# Minibinder design against a Mytilus trossulus lectin

The target is the galactose-specific lectin nattectin-like protein of Mytilus trossulus, or possibly one domain of it.

Target sequence: MLKIQSDSLACPNGWLKNENKCYFYSDELKPWTDAKISCEADEGMLVEVDSKCENDFIKMSASMPRYWLGGTDQQKEGVWIWSHSQNVITFSDWAKRQPDNYKGREHCLELWNNNGLYWNDCPCHELRRFVCEKDLLN

Starting minibinder: MKIDLEKFKGMNDEERVEYLREEGEALGLPENFENIVQAAFKYAKNAEEIVERIEEEAEDYIDYFEELAQ

Predicted structure:
């Protein structure tokens, strides 16, 4: 009898598994660009949220009040894209009245606890923890 | 958390690190306060910016952990 070993692809130590992806929640705080580079150094990306199901997992697993996500409108004000895929953001979970581009300086996406975790635009130079993702198939 | 900026400016780097550690411990901040301090020292341009970033981040964490204690 041939045993088909489902190589259940495992996430690296310190990464959380959800469906076909691995997620890393940093303890370090960095500006958005440095966080992006850090995720890429681990062969991943700042997390790109494609569905309510993925968003719910990310929020449930968060243990701190603010995390960078992979969204930005730095290339074109008001047009939010996922920085790795370059796709326009279609699913969103903006907090009430967000994005508001406060003082014209908020071009990076964060998960923010304000009576619950929701999306907020934030100055990209602020120091935040961050969430990386990568595919299990990598 | 409010840091005395004029006192902080008069300190050397070692005194600043110890002062911030003592202030965080006195406020009962979570173990991750050291990460906030390390990031502020790494990315801020001067003492005033270090204080500003630390005060802002600490207030967020205090509010969050107080909310969780509900």
């Amino acid at each position: 009898m041939l045993k088909i070993q489902s190589d259940s692809l495992a996430c690296p130590n310190g990464w959380l598994k959800n469906e076909n992806k691995c997620y890393f929640y940093s303890d370090e705080l960095k500006p958005w660009t440095d966080a992006k580079i850090s995720c890429e150094a681990d062969e991943g990306m700042l997390v790109e949220v494609d569905s309510k199901c993925e968003n719910d997992f990310i929020k449930m697993s968060a243990s701190m009040p603010r995390y960078w996500l992979g969204g930005t409108d730095q290339q074109k004000e008001g047009v939010w894209i996922w920085s790795h895929s370059q796709n326009v953001i279609t699913f969103s979970d903006w907090a009430k009245r967000q994005p508001d581009n406060y003082k014209g300086r908020e071009h990076c996406l964060e998960l923010w606890n304000n009576n619950g975790l929701y999306w907020n635009d934030c100055p990209c130079h602020e120091l935040r923890r961050f969430v990386c993702e990568k595919d299990l198939l990598n | 958390m409010k840091i005395d900026l004029e006192k902080f400016k008069g300190m050397n780097d070692e005194e600043r690190v110890e002062y911030l550690r003592e202030e965080g411990e006195a406020l009962g901040l979570p173990e991750n306060f050291e990460n906030i301090v390390q990031a502020a020292f790494k990315y801020a341009k001067n003492a005033e910016e270090i204080v500003e970033r630390i005060e802002e981040e600490a207030e967020d964490y205090i509010d969050y952990f107080e909310e969780l204690a509900q």

The structures and binding effects here are model predictions, so experiments might show something different.

Trial 1. With N35F, A39D, Y64Q and E67R, the design ranks about the same as the start, which is kept. The binder adopts a different pose. Its Phe35 packs against target Met64 and Pro65 instead of Asp27, and Asp39 adds a salt bridge to target Arg129. Gln64 meets target Trp112, leaving the tyrosine's patch of Ser63, Met64, Pro65 and Asn113. Arg67 exchanges a hydrogen bond to target Asn113 for bonds to Arg97 and Asp100. The gains and losses seem to cancel.

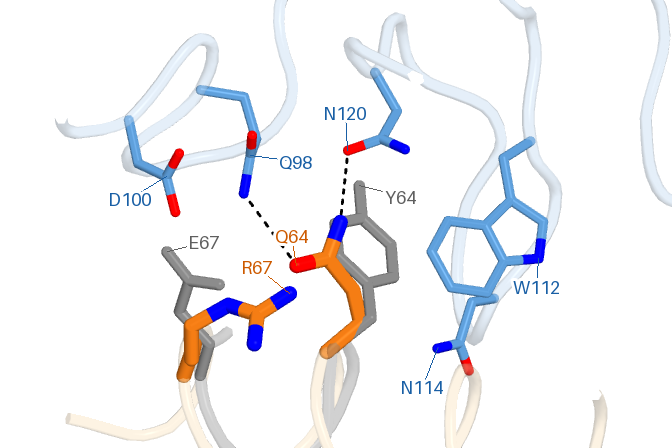
Y64Q and E67R near target Trp112, Asp100 and Asn114, with the old binder laid onto the new pose, old side chains gray, new ones orange and target residues blue. In every panel, a dashed line is a polar contact in that particular model; a bond that most other predictions lack is treated as absent in the text.

Trial 2. N35E and R53Y together rank far worse, and the model cannot place the binder reliably. In the starting design, Asn35 on helix 3 and Arg53 on helix 4 hydrogen-bond to the target backbone at Asp27 and His125, respectively. Glutamate may be repelled by Asp27, or tyrosine may fit poorly where arginine lies against target Leu127, but the trial does not separate the two.

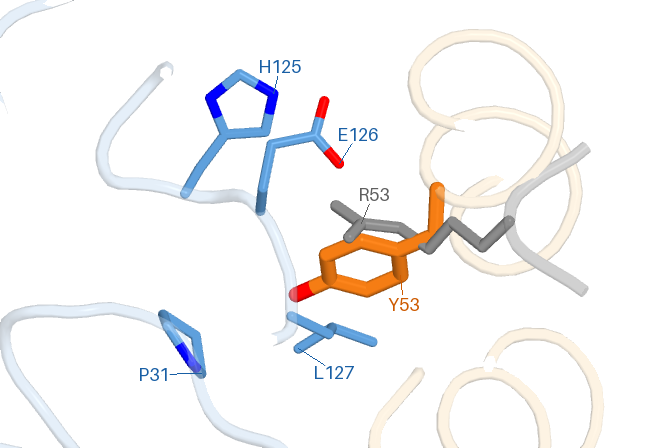
R53Y beside target Pro31, His125, Glu126 and Leu127.

Trial 3. N32S comes out ahead in the prediction and gives the best design so far. Binder Asn32, on helix 3, rests against target Met64, whereas Ser32 makes a backbone hydrogen bond with target Arg129. The smaller side chain may let this part of the helix settle more favorably. The gain comes even though binder Glu67 loses its hydrogen bond to target Asn113.

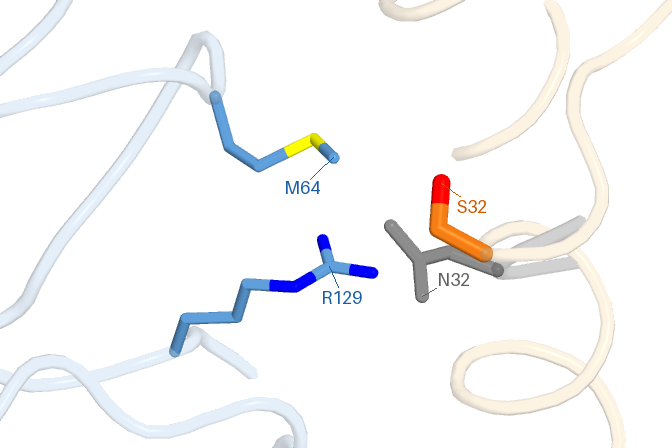
N32S with target Met64 and Arg129.

Trial 4. A39Y with E57Y sends computed binding sharply down, and neither change is kept. Binder Ala39 sits against target Leu29, and Glu57 forms a salt bridge with target Arg128. The variant has no dependable pose to inspect. Crowding by a large ring at either position is a plausible cause.

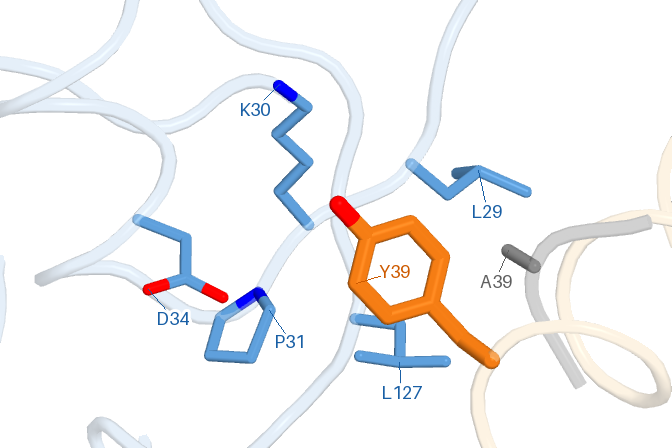
A39Y among target Leu29, Lys30, Pro31, Asp34 and Leu127.

Trial 5. E57R alone ranks far worse, leaving the binder's placement uncertain. The change replaces the acidic partner of target Arg128 with another arginine. A long, positively charged side chain on this part of helix 4 probably turns an attraction into a repulsion.

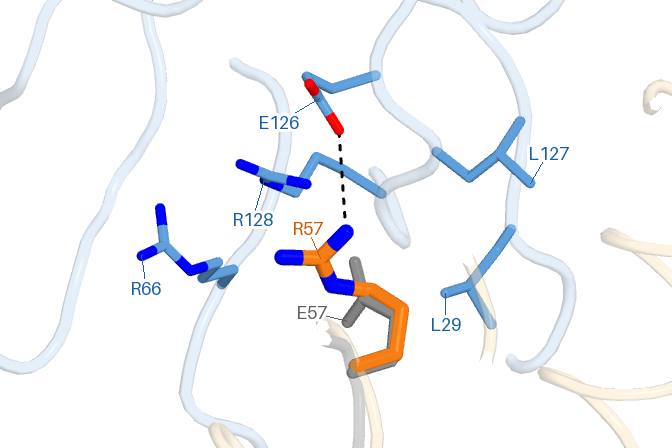
E57R near target Arg66, Glu126, Leu127 and Arg128.

Trial 6. The pair E57K and E67N comes out far behind in the prediction, with no convincing complex. Binder Glu67 only grazes target Asn113 and Asn115, so it has little contact to lose. Lys57 is the likelier cause, since it would bring a positive charge toward target Arg128 as arginine does, although E67N may contribute.

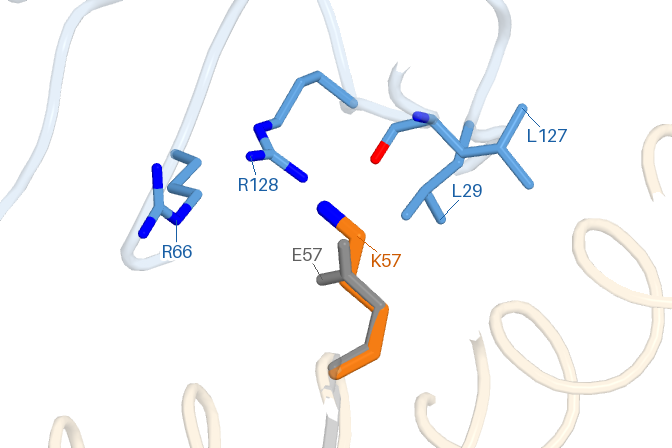
E57K laid onto the earlier design's pose, near target Arg66, Leu127 and Arg128.

Trial 7. With A39L as the only change, computed binding goes down steeply. Alanine's methyl group contacts target Leu29, and a leucine might seem a natural way to enlarge that hydrophobic contact, yet the model finds no trustworthy arrangement. Helix 3 probably lies too close to the target in this pose to admit the larger side chain.

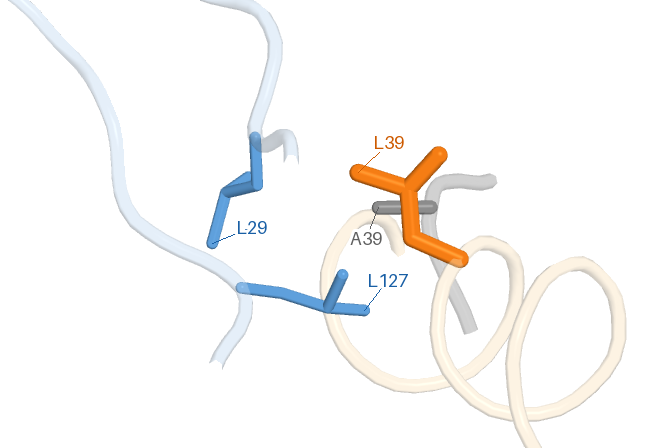
A39L with target Leu29 and Leu127.

Trial 8. D60E and Y61W rank far worse as a pair, and the pose becomes unreliable. Binder Asp60 forms a salt bridge with target Arg66, while Tyr61 lies against target Met64 and Pro65 and hydrogen-bonds to Arg129. Both changes preserve the chemical class, but glutamate is longer, and tryptophan is bulkier and lacks the hydroxyl. The fit may depend on exact geometry at one or both positions.

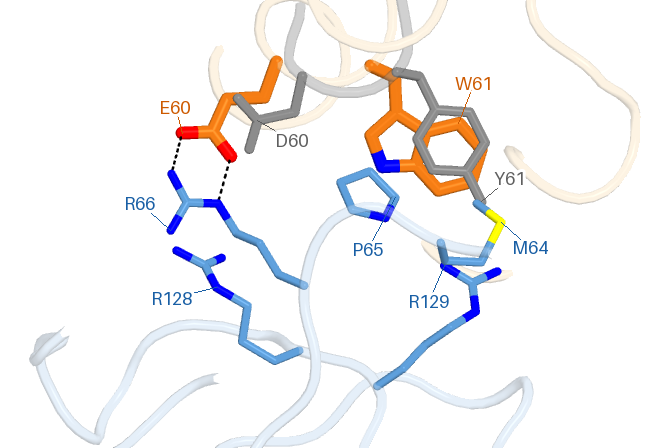
Y61W and D60E beside target Met64, Pro65, Arg66, Arg128 and Arg129.

Trial 9. Combining I36V, A39M, Y43Q and R53L puts the design far behind in the prediction, without a well-defined complex. Before the changes, binder Ile36 and Ala39 cover target Leu29, and Arg53 leans on target Leu127. Tyr43 lies across target Lys30, Pro31, Asp34 and Leu127 and hydrogen-bonds to Asp34. Losing that ring could be costly, and A39L suggests that methionine is too large at position 39, but no change is isolated.

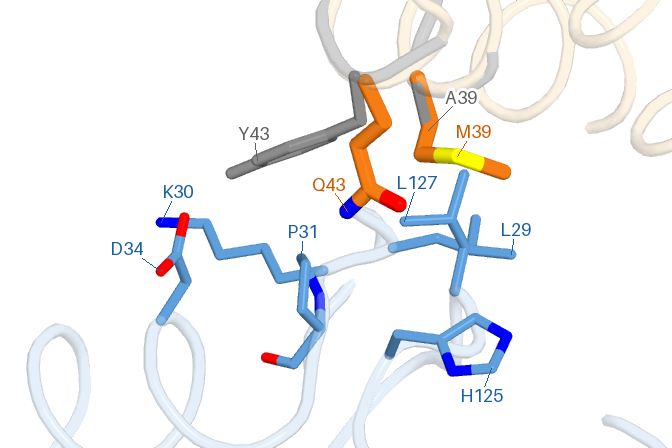
Y43Q and A39M laid onto the earlier design's pose, with target Leu29, Pro31, Asp34 and Leu127.

Trial 10. A40Q with Y43V ranks far worse, and the model cannot settle on a binding mode. Valine has neither the reach of binder Tyr43 nor a hydroxyl to offer target Asp34. Binder Ala40 makes only glancing contact with target Leu127, and a longer, polar glutamine may be hard to accommodate there. Either change could account for the loss.

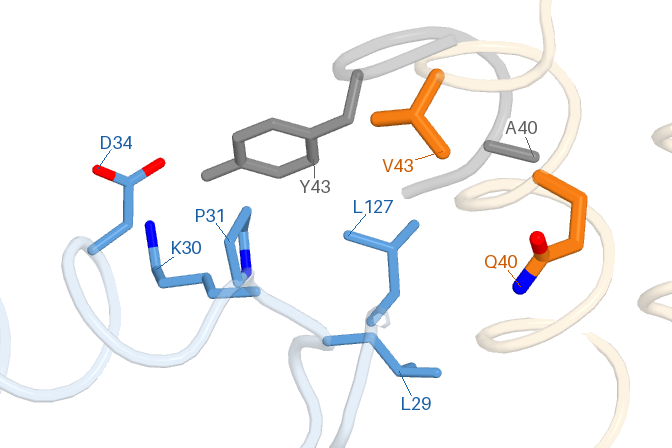
Y43V and A40Q near target Leu29, Pro31, Asp34 and Leu127.

Trial 11. R53I and E56N leave the ranking essentially unchanged and are not carried forward. Binder Ile53 lies against target Leu127 as arginine does, suggesting that a hydrocarbon surface can serve here. Asn56 removes a negative charge near target Glu126 but makes no lasting contact. Elsewhere, binder Glu67 regains its hydrogen bond to target Asn113, while Tyr43 loses its packing against target Asp34.

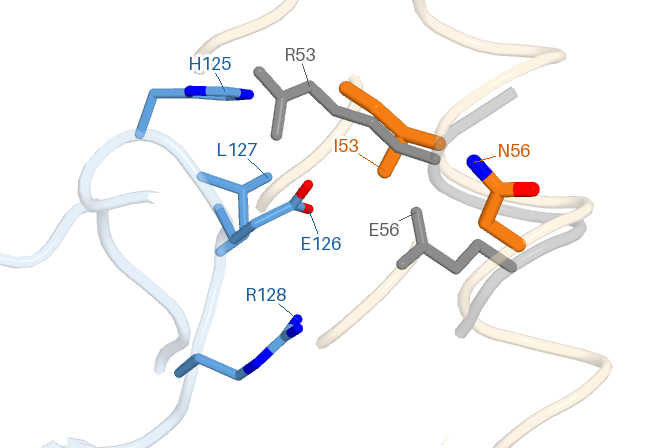
R53I and E56N alongside target His125, Glu126, Leu127 and Arg128.

Trial 12. A39G brings computed binding far down, with no reliable placement of the binder. Glycine removes the methyl group that meets target Leu29, and its flexibility may also weaken helix 3. Taken with A39L, this suggests a narrow size preference at binder position 39 in this pose, since the aspartate tolerated in trial 1 comes with a different one.

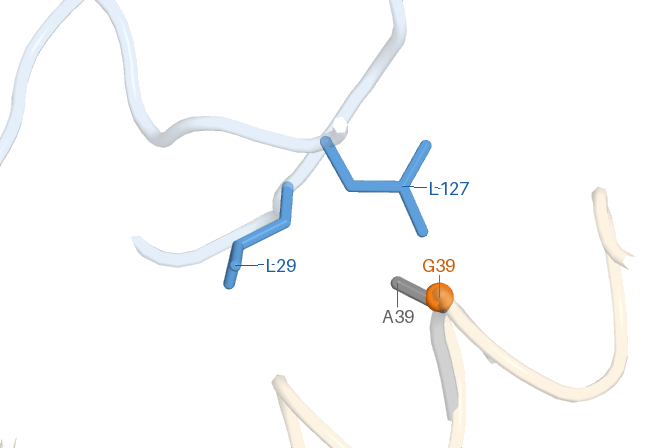
A39G beside target Leu29 and Leu127.

Trial 13. I36Y ranks worse, so isoleucine stays. Binder Tyr36 keeps the contact with target Leu29 and also reaches Leu127. However, binder Asn35 no longer packs against target Asp27, nor Tyr61 against target Pro65. The ring may gain its extra contact by nudging both helices away from a better fit.

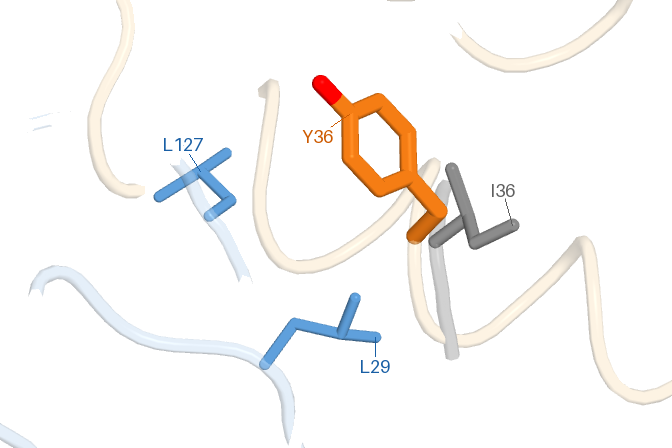
I36Y with target Leu29 and Leu127.

Trial 14. The variant with A40D and Y43R comes out far behind in the prediction. Arginine could in principle pair with target Asp34, the hydrogen-bond partner of binder Tyr43, but no credible complex emerges. Possible causes are the loss of the ring against target Pro31 and Leu127, and the cost of placing a charged Asp40 beside that same leucine.

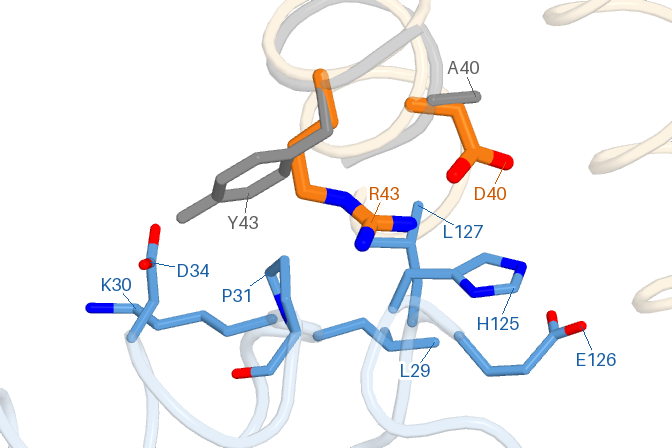
Y43R and A40D laid onto the earlier design's pose, near target Lys30, Pro31, Asp34 and Leu127.

Trial 15. R53Y, E57S, Y64N and E67D, all on helix 4, rank far worse together. Ser57 cannot keep the salt bridge to target Arg128, and Asn64 offers much less surface than the tyrosine that covers target Ser63, Met64, Pro65 and Asn113. R53Y also appears in the poorly ranked trial 2. With the pose uncertain, the loss cannot be assigned to one change.

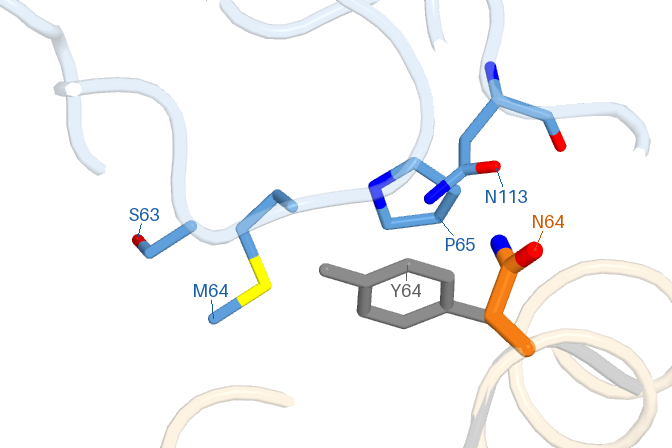
Y64N laid onto the earlier design's pose, with target Ser63, Met64, Pro65 and Asn113.

Trial 16. With I36A, A39L, R53K and Y64F, computed binding goes down heavily and the binder has no clear position. Its Ala36 would offer less cover to target Leu29, while Lys53 and Phe64 resemble the residues that contact target Leu127 and Pro65, respectively. Because A39L causes a large drop by itself, this trial says little about the other changes.

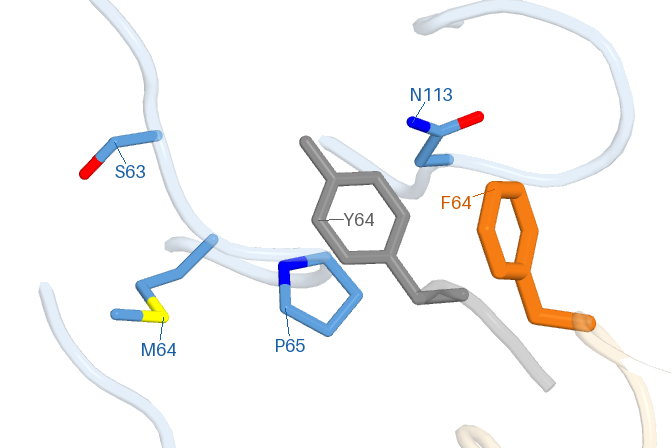
Y64F laid onto the earlier design's pose, beside target Ser63, Met64, Pro65 and Asn113.

Trial 17. D63E and E67R rank better, and both join N32S in the best design so far. Where binder Glu67 only brushes target Asn113 and Asn115, Arg67 hydrogen-bonds to the backbone of Asn113. Arginine is long and can donate to a backbone carbonyl, which glutamate cannot. Binder position 63 has no persistent target contact before or after, so E67R is the likelier contributor, though it is not tested alone.

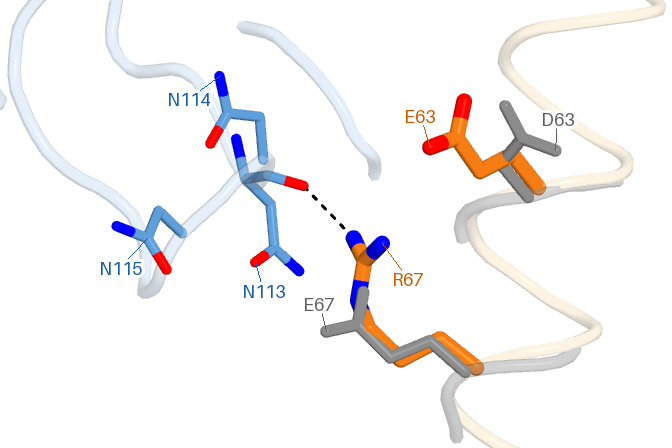
E67R and D63E with target Asn113, Asn114 and Asn115.

Trial 18. A40V, A44S, I50Q and E57Q come out ahead in the prediction, and all are carried forward. Binder Gln57 gives up the salt bridge to target Arg128 and hydrogen-bonds to the backbone of Leu127. The neutral amide may also relieve repulsion from target Glu126 while keeping glutamate's length. Binder Val40, like alanine, only skims target Leu127, and positions 44 and 50 make no regular target contact. The salt bridge is evidently dispensable in this combination, but the gain belongs to the changes as a group.

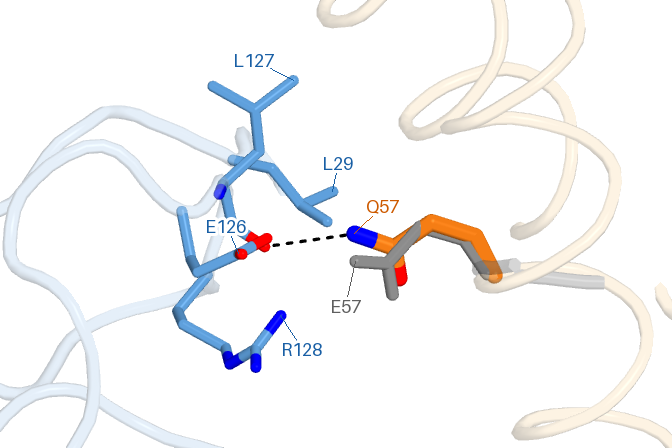
E57Q near target Leu29, Glu126, Leu127 and Arg128.

Trial 19. I3V ranks about level with the best design so far and is not adopted. The position lies in a binder loop, where neither isoleucine nor valine holds a contact with the target. That is consistent with so small a trim having little effect.

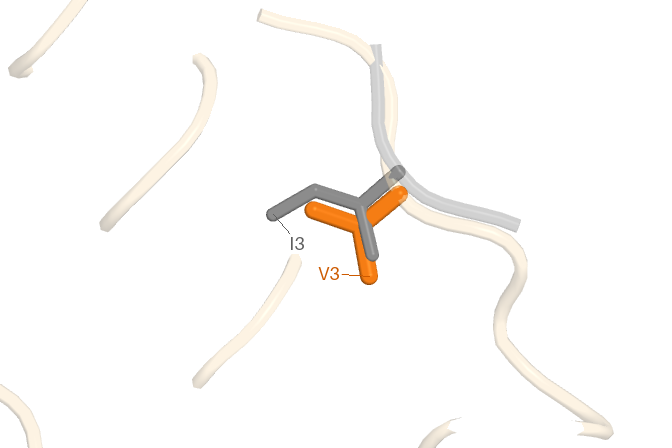
I3V, with no target residue close enough to be drawn.

The best design overall comes from trial 18 and carries N32S, A40V, A44S, I50Q, E57Q, D63E and E67R. It ranks far better than the start, and its interface is predicted with confidence.

Final sequence: MKIDLEKFKGMNDEERVEYLREEGEALGLPESFENIVQAVFKYSKNAEEQVERIEEQAEDYIEYFERLAQ

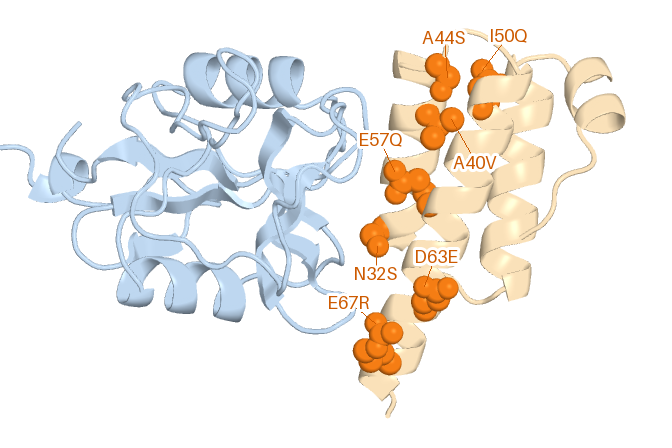
The whole final complex, with the target pale blue, the binder pale orange and the side chains that differ from the start as orange spheres.

The predictions favor a binder whose helices 3 and 4 fit closely over target Leu29, Leu127, Met64 and Pro65. On helix 3, they prefer serine to asparagine at position 32, near target Arg129, and isoleucine at 36 and alanine at 39 against target Leu29. Alanine is the clearest size requirement, since both leucine and glycine rank far worse alone. Binder Tyr43 spreads across target Lys30, Pro31, Asp34 and Leu127 and appears worth keeping, although its replacements always come with other changes.

On helix 4, the favored design pairs Asp60 with target Arg66 and lays Tyr61 and Tyr64 over target Met64 and Pro65. Tyr61 also hydrogen-bonds to target Arg129, and Tyr64 to target Ser63 and Asn113. Side chains that bond to the target backbone feature in both improved combinations: Gln57 reaches Leu127, and Arg67 reaches Asn114 in the final model. Binder position 53 contacts target Leu127 as arginine or, alongside E56N, as isoleucine.

The predictions argue most directly against a positive charge at binder position 57, a larger or smaller residue at 39 in this pose, and tyrosine at 36. They also disfavor enlarging Asp60 and Tyr61 together. Overall, they reward keeping the close packing intact and adjusting the polar contacts around it.